The target was an Impact N-terminal domain-containing protein from the marine alga Emiliania huxleyi, and the sequence used may represent a single domain of it.

Target sequence: DAGSIEHGSELHDSGSTFQAHLCGIASADAALAALSAVHRDSRVRHAACVPWAYRVVEGGSGVVKRGCDDGGEAGAASRLAELLETAGAANVLVAVSRRVDGPMLGGRRFNHFLNCARELLEQCGY

The binder was a nanobody of 114 residues, numbered sequentially along its chain and not by an antibody scheme.

Starting sequence: QVQLQESGGGLVQAGGSLRLSCAASGSISRIYESGWYRQAPGKQREFVAISASGLSSYAGSVKGRFTISRDNAKNTVYLQMNSLEPEDTAVYYCNVYTSGGYYWGQGTQVTVSA

Computed backbone of the complex, before any changes:
């Protein structure tokens, strides 16, 4: 069963709002349920994009499983996956929602995705 | 409003394959999740497959034989059904979960003969 969703601080830039969302997950099989809960959360449901990644070290086997998806933000998935790998984060799914009410941000949007995710991971002890 | 139309059902011999399509039309916002369910005569509707942003899960009875996929450009969800068995005979329904809620199709009949 997926844990409750933790939510990070909102980051605002030029009408866009970025926010990380984090669930602890015990197995790769729980990733879908966790993502489903994130998609239904009111902070996420109407976002323009929701890239995500997970990294799990499964108990008993020690097998590392990974997954990620751009969630409508091209290029974001691999960056989030790399963040989880570099942090050594285990048994977690992180997603970052972006609500858009303004102009495009270009390359700096990736900094926002990663900073939001990193901050929440650290806050939650990952 | 989102409307879903399934197609691709029909009669097939055991061991055969079919590909079901579920085309979404209307005011389509972000589709977060899509799925396939089925209902055999005299039984309750049961889960077959779900896809959410690159992840998928299957009922045990179809795992390894069925594959859910999606063409975002066409707003169409597919179910590839291989190695069909008579027990797969049912009306197949697609659904999607969007920012606007859940939507269901009207169903397409799949009949697998021995």
């Amino acid at each position: 069963d997926a844990g409750s969703i933790e939510h990070g601080s909102e980051l605002h830039d030029s009408g866009s709002t970025f926010q990380a969302h984090l669930c602890g997950i015990a197995s790769a099989d729980a990733a879908l349920a966790a993502l489903s809960a994130v998609h239904r959360d009111s902070r996420v449901r109407h976002a323009a994009c929701v890239p995500w990644a997970y990294r799990v070290v499964e108990g008993g086997s020690g097998v590392v499983k990974r997954g990620c998806d751009d969630g409508g933000e091209a290029g974001a998935a691999s960056r989030l996956a790399e963040l989880l790998e570099t942090a050594g984060a285990a048994n977690v799914l992180v997603a970052v929602s972006r609500r858009v009410d303004g102009p495009m941000l270009g390359g700096r949007r990736f900094n926002h995705f990663l900073n939001c995710a990193r901050e929440l991971l650290e806050q939650c002890g990952y | 409003q989102v409307q879903l139309q399934e197609s691709g059902g029909g009669l097939v011999q055991a061991g055969g394959s079919l590909r079901l399509s579920c085309a979404a039309s209307g005011s389509i916002s972000r589709i977060y999740e899509s799925g396939w369910y089925r209902q055999a005569p005299g039984k309750q509707r049961e889960f077959v497959a779900i896809s959410a942003s690159g992840l998928s899960s299957y009922a045990g009875s179809v795992k390894g034989r069925f594959t859910i996929s999606r063409d975002n450009a066409k707003n169409t969800v597919y179910l590839q059904m291989n190695s069909l068995e008579p027990e797969d005979t049912a009306v197949y329904y697609c659904n999607v979960y969007t920012s606007g809620g859940y939507y269901w199709g009207q169903g397409t009949q799949v009949t697998v003969s021995a």

The target's site comprised a helical stretch from A31 to R40, a loop from V44 to V50, strand residues including W52 and D69, and the loop glycines G71 and G72. All structures and binding outcomes here were computed, and none was measured experimentally. Each design was made from, and compared with, the best so far, called the baseline.

## Design 1: positions 53 and 97

Substituting S to V at position 53 (CDR2) and Y to F at position 97 (CDR3) gave a design that ranked far worse. Binder S53 had hydrogen-bonded to target W52 and D69, whereas valine, which has no hydroxyl, only rested against D69. Binder F97 kept target R40 and exchanged H39 for R45. The lost hydrogen bonds were the likelier cause, although neither substitution was tested alone.

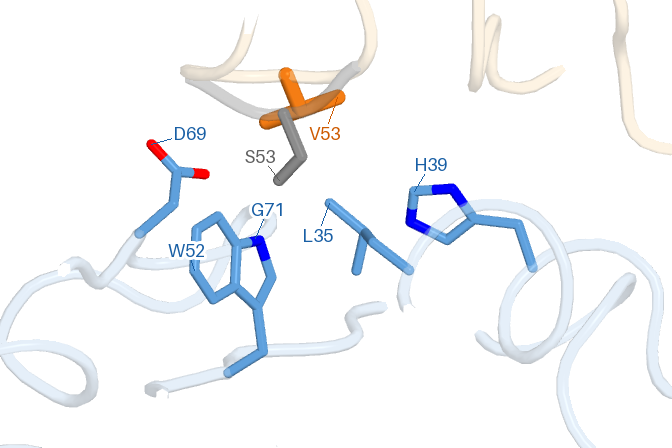
S to V at position 53, with the old side chain in gray, the new one in orange and target L35, H39, W52, D69 and G71 in blue. Dashes in these pictures mark polar contacts in a single prediction; a bond that most other predictions lack is treated as absent in the text.

## Design 2: positions 53 and 97

With S to Y at position 53 and Y to E at position 97, the design ranked far worse. Binder Y53 lay along target L32, L35, S36 and H39, retaining a backbone hydrogen bond to W52 but losing serine's bond to D69. Binder E97 formed salt bridges with target R40 and R45. These gains evidently did not compensate, perhaps because binder Y32 and E33 also lost some of their contacts.

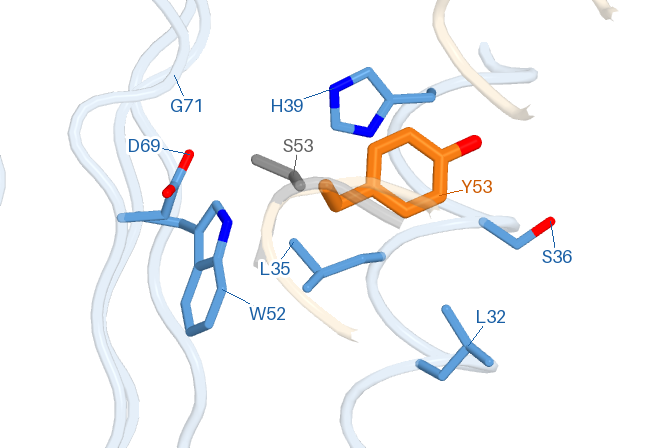
S to Y at position 53, with target L32, L35, S36, H39, W52 and D69.

## Design 3: position 33

A single substitution, E to L at position 33 (CDR1), ranked far worse. The glutamate had hydrogen-bonded to target S36 and formed a salt bridge with R40. Leucine can do neither, and the variant could not be placed reliably on the target, suggesting that these polar interactions anchored the binder.

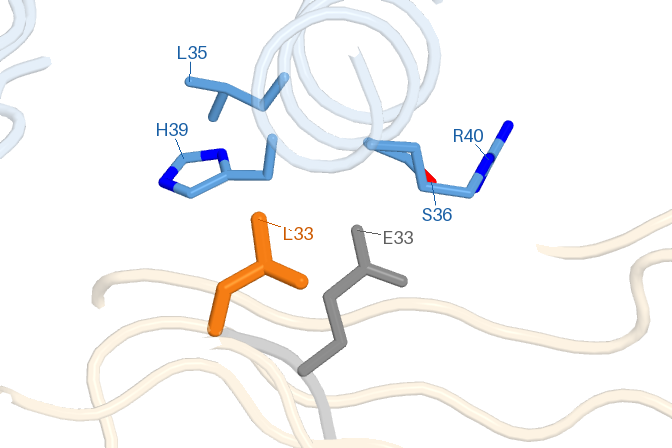
E to L at position 33, beside target L35, S36, H39 and R40.

## Design 4: position 32

Changing Y to F at position 32 (CDR1) produced a design that ranked better and became the baseline. The ring still lay against target H39 and R45, while tyrosine's hydrogen bonds to the backbone of V44 and R45 disappeared. The contacts alone did not explain the gain, though a partly buried hydroxyl can cost more in lost hydration than its bonds repay.

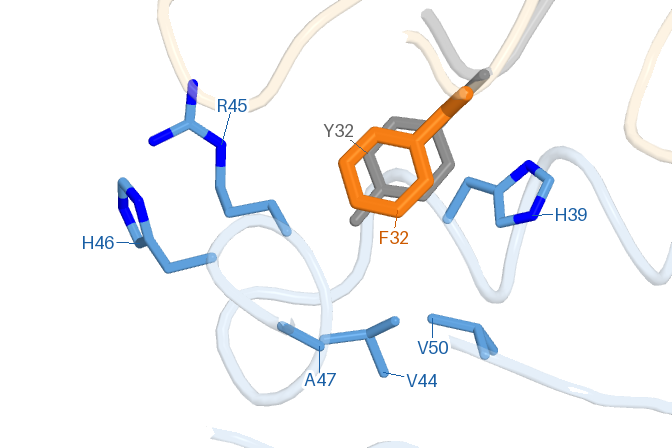
Y to F at position 32, among target H39, V44, R45, H46, A47 and V50.

## Design 5: positions 32 and 55

The combination of F to E at position 32 and L to G at position 55 (CDR2) ranked far worse. No dependable binding arrangement emerged. A charge had replaced the ring beside target H39 and R45, and glycine had removed the side chain that covered target A31, L32 and W52. Either loss of hydrophobic contact could have been responsible.

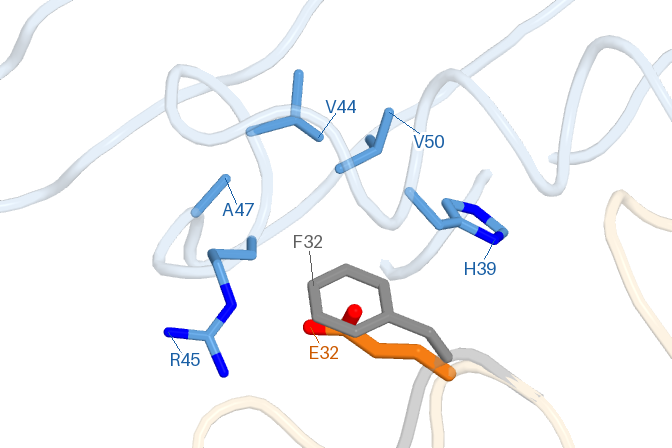
F to E at position 32, with the variant laid onto the earlier design's pose near target H39, V44, R45, A47 and V50.

## Design 6: positions 30, 97 and 101

This design combined R to Y at position 30 (CDR1), Y to F at position 97 and G to E at position 101 (CDR3), and it ranked better. Binder Y30 gave up arginine's hydrogen bond to the backbone of target G71 and lay across G71 and G72, where the absence of side chains can suit a flat ring. Binder F97 added target R45 to its contacts with H39 and R40. Binder E101 made no lasting contact, where glycine had only grazed target R45.

Elsewhere, binder F32 now also reached target V44, A47 and V50, while binder S99 lost its hold on target R45 and H46. Closer aromatic packing plausibly helped, but no single substitution could be credited. All three entered the baseline.

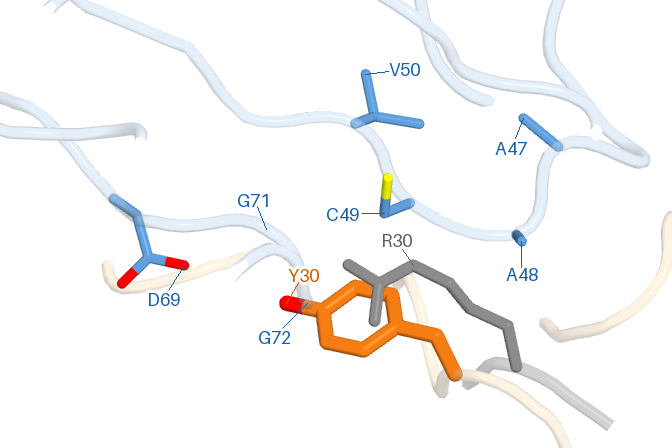
R to Y at position 30, near target A48, D69, G71 and G72.

## Design 7: positions 32 and 56

After the substitutions F to I at position 32 and S to T at position 56 (CDR2), the design ranked far worse. Binder F32 had fitted among target H39, V44, R45, A47 and V50, but isoleucine reached only H39. Threonine, like serine, just brushed target L32. The contacts therefore pointed to position 32, where a shorter, branched side chain apparently could not replace the ring.

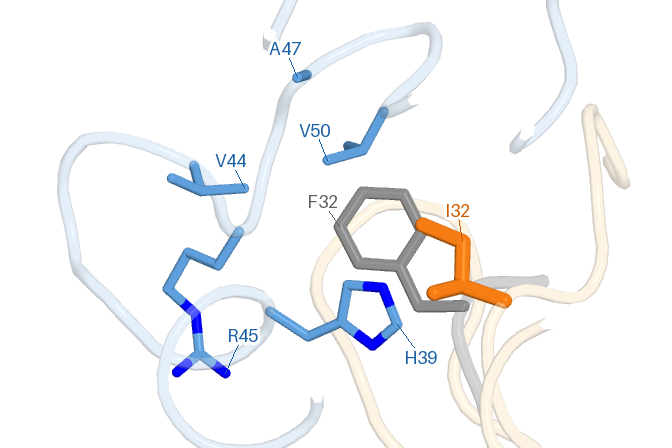
F to I at position 32, with target H39, V44, R45, A47 and V50.

## Design 8: positions 30 and 54

The ranking was essentially unchanged by Y to F at position 30 together with G to A at position 54 (CDR2), so the baseline stayed. Binder F30 covered target G71 and G72 as tyrosine had, suggesting that the hydroxyl was dispensable. Alanine made fuller contact with target D69 than glycine, and binder A52 met target L32, but binder S53 lost its backbone hydrogen bond to target W52.

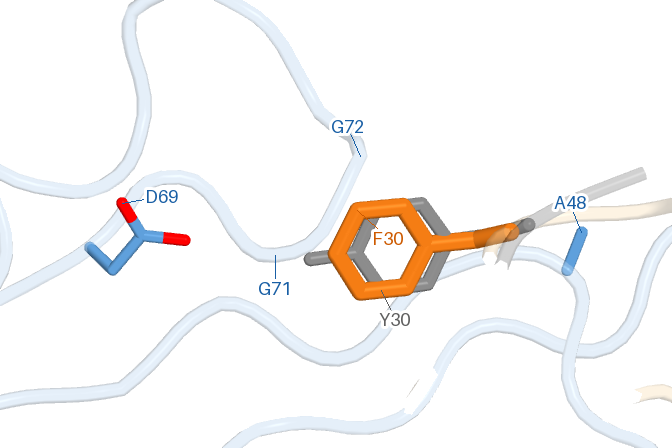
Y to F at position 30, near target A48, D69, G71 and G72.

## Design 9: positions 52 and 100

Introducing A to K at position 52 (CDR2) and G to I at position 100 (CDR3) left the design ranking far worse. Its placement on the target was uncertain. Binder A52 had sat at the edge of contact with target L35, S36 and H39, where a long, charged lysine may not have fitted. Binder G100 had hydrogen-bonded through its backbone to target R45, an arrangement that isoleucine could have disturbed.

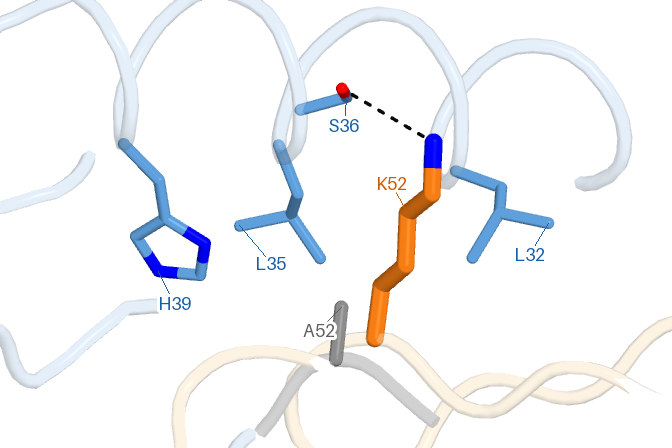
A to K at position 52, facing target L32, L35, S36 and H39.

## Design 10: position 55

On its own, L to Y at position 55 ranked far worse. Leucine had nestled against target A31, L32 and W52, and with tyrosine no convincing complex was predicted. This hydrophobic patch seemed to suit a compact aliphatic side chain more than a longer ring with a polar tip.

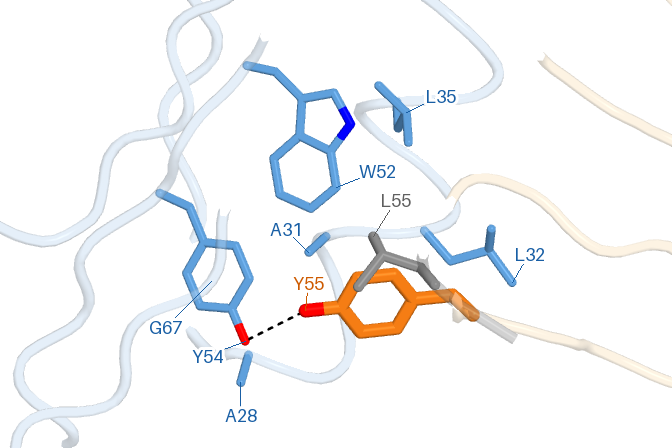
L to Y at position 55, near target A31, L32, W52 and Y54.

## Design 11: position 100

The design carrying G to V at position 100 ranked worse. Valine touched target H46, but glycine's backbone hydrogen bonds to R45 were gone. Binder F32 also lost target V44 and R45, and binder F97 lost R45. Glycine probably permitted a close approach or backbone shape that supported the neighboring rings.

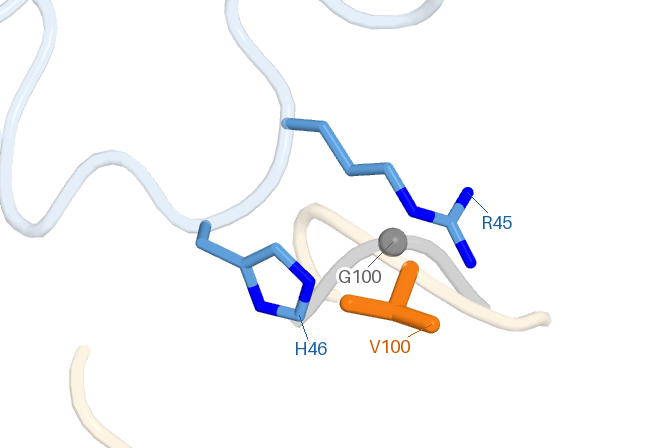
G to V at position 100, beside target R45 and H46.

## Design 12: positions 33, 55 and 56

Together, E to L at position 33, L to Y at position 55 and S to A at position 56 ranked far worse. Binder L33 still touched target S36 and H39 but lacked glutamate's hydrogen bonds to them and its salt bridge to R40. Binder Y55 left target A31 and L32 for W52, Y54 and G67, hydrogen-bonding to Y54 and the R66 backbone. Binder A56 remained marginal, and binder F32 lost much of its contact with the target loop. The substitutions at 33 and 55 had each been damaging alone, and the new bonds did not rescue them.

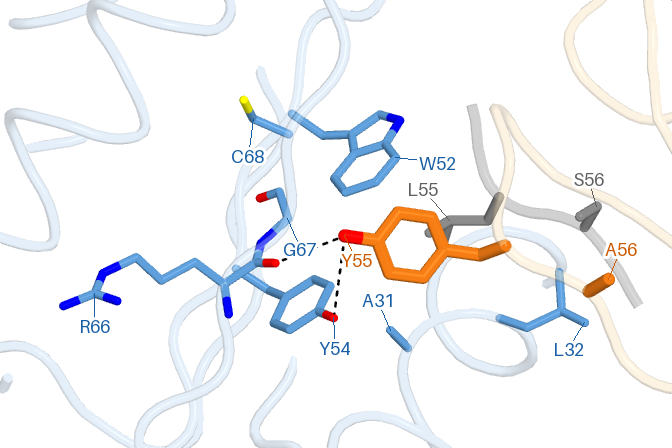
L to Y at position 55 and S to A at position 56, with target A31, L32, W52, Y54, R66 and G67.

## Design 13: positions 33 and 53

Pairing E to Y at position 33 with S to Y at position 53 ranked far worse. Binder Y33 made no persistent contact in place of glutamate's polar network. As in design 2, binder Y53 lay along the target helix without serine's bond to target D69, and binder F32 slipped from target V44, R45 and A47. Added aromatic surface appeared a poor exchange for specific polar interactions.

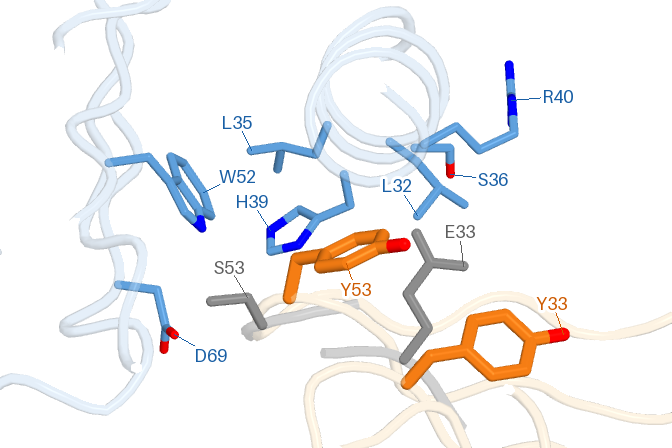
E to Y at position 33 and S to Y at position 53, with target L32, L35, S36, H39, R40, W52 and D69.

## Design 14: positions 54 and 56

With G to N at position 54 and S to N at position 56, the design ranked better, and both were carried forward. Where glycine had scarcely reached target D69, binder N54 lay against it and hydrogen-bonded to both D69 and the C68 backbone. Binder N56 only skimmed target L32, as serine had. The shifts at binder A52 and S53 repeated those of design 8, where alanine at 54 came with no gain. The new amide hydrogen bonds were thus the likeliest explanation, although N54 was not tested alone.

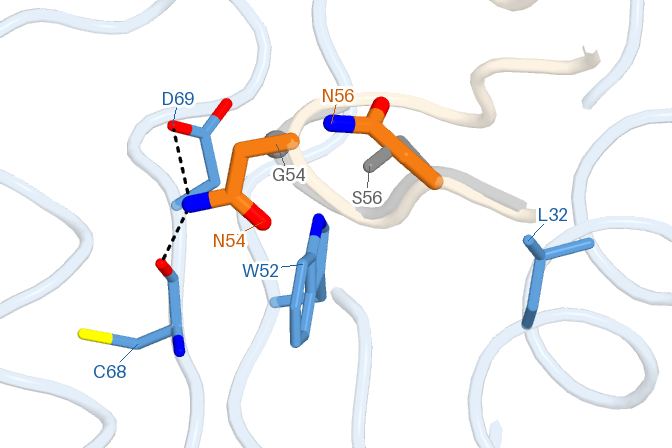
G to N at position 54 and S to N at position 56, with target L32, W52, C68 and D69.

## Design 15: position 97

Substituting F to W at position 97 left the ranking about level, and it was not retained. The larger ring kept target R40 but lost H39 and R45. Binder F32 moved from target V44, R45 and A47 toward C49, and binder S53 gained contact with target D69. The contacts did not make clear why these losses were tolerated.

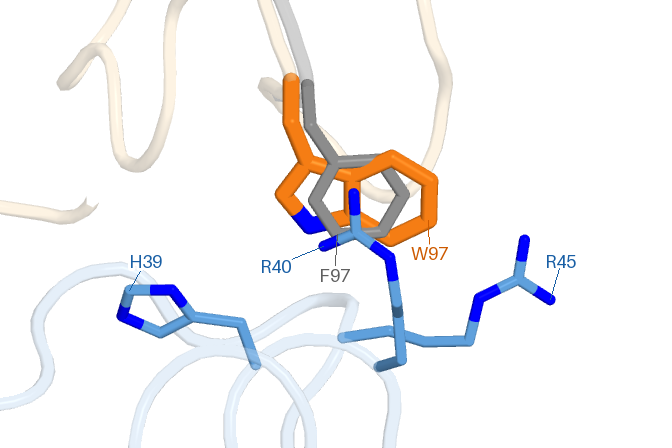
F to W at position 97, beside target H39, R40 and R45.

## Design 16: positions 100 and 101

The substitutions G to D at position 100 and E to G at position 101 ranked worse. Despite its complementary charge, binder D100 hardly met target R45, and glycine's backbone hydrogen bonds were lost. Binder G101 only grazed the same arginine, where glutamate had made no stable contact. Binder S99 regained target H46, but binder F32 lost target V44, R45 and A47. The resemblance to design 11 implicated position 100.

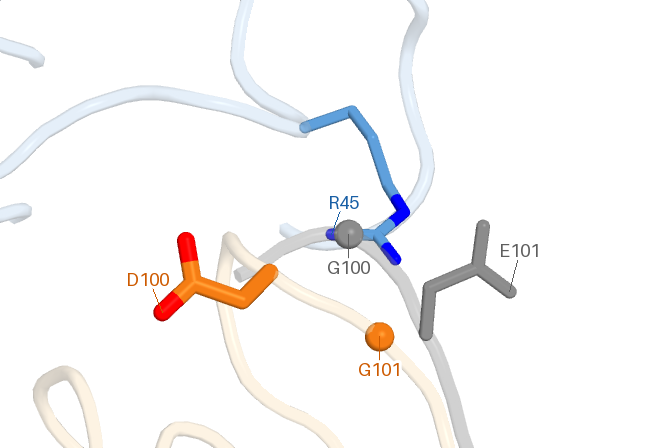
G to D at position 100 and E to G at position 101 near target R45, with the old binder laid onto the new pose.

## Design 17: positions 30, 33 and 102

A design with Y to R at position 30, E to Y at position 33 and Y to F at position 102 (CDR3) ranked far worse. No trustworthy complex was obtained. The substitutions removed the ring over target G71 and G72, the glutamate's polar network, and the hydroxyl through which binder Y102 could bond to target R40. Every earlier replacement of binder E33 had also fared badly, making it the leading suspect.

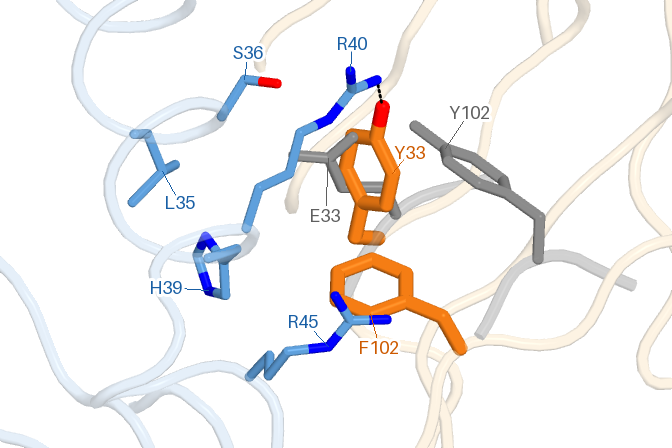
E to Y at position 33 and Y to F at position 102, with target L35, S36, H39, R40 and R45.

## The resulting interface

Design 14 was the best overall. It ranked far better than the starting nanobody and had a confidently predicted interface, with the new binder residues Y30, F32, N54, N56, F97 and E101.

Final sequence: QVQLQESGGGLVQAGGSLRLSCAASGSISYIFESGWYRQAPGKQREFVAISASNLNSYAGSVKGRFTISRDNAKNTVYLQMNSLEPEDTAVYYCNVFTSGEYYWGQGTQVTVSA

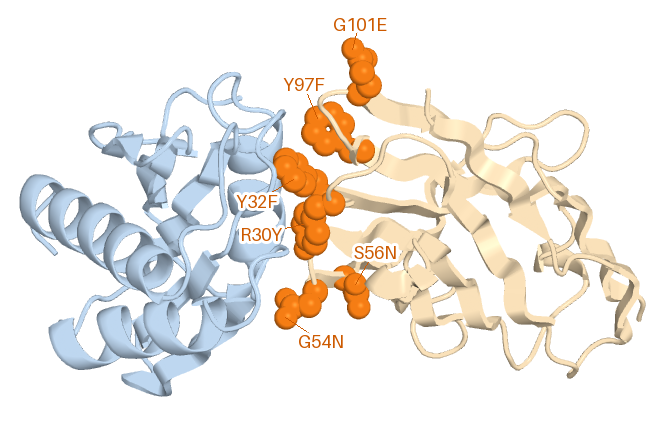
The whole final complex, with the target in pale blue, the binder in pale orange and the side chains that differ from the start as orange spheres.

The predictions favored a binder that matched each part of the site with distinct chemistry. In CDR1, this meant phenylalanine at 32 between target H39 and the V44 to V50 loop, and glutamate at 33 for target S36, H39 and R40. In CDR2, it meant serine at 53 and probably asparagine at 54 to hydrogen-bond around target W52, C68 and D69, with leucine at 55 against target A31, L32 and W52. In CDR3, glycine at 100 preserved backbone bonding to target R45.

There was more latitude in the rings at binder positions 30 (tyrosine or phenylalanine, over the target glycines) and 97 (phenylalanine or tryptophan, against target R40). Binder Y102 also bonded to that arginine, though its contribution was never isolated, and positions 56 and 101 made little contact. The predictions argued against removing the charge at 33, enlarging 55 or adding a side chain at 100. Less directly, they disfavored non-aromatic residues at 32 and bulkier ones at 52 or 53.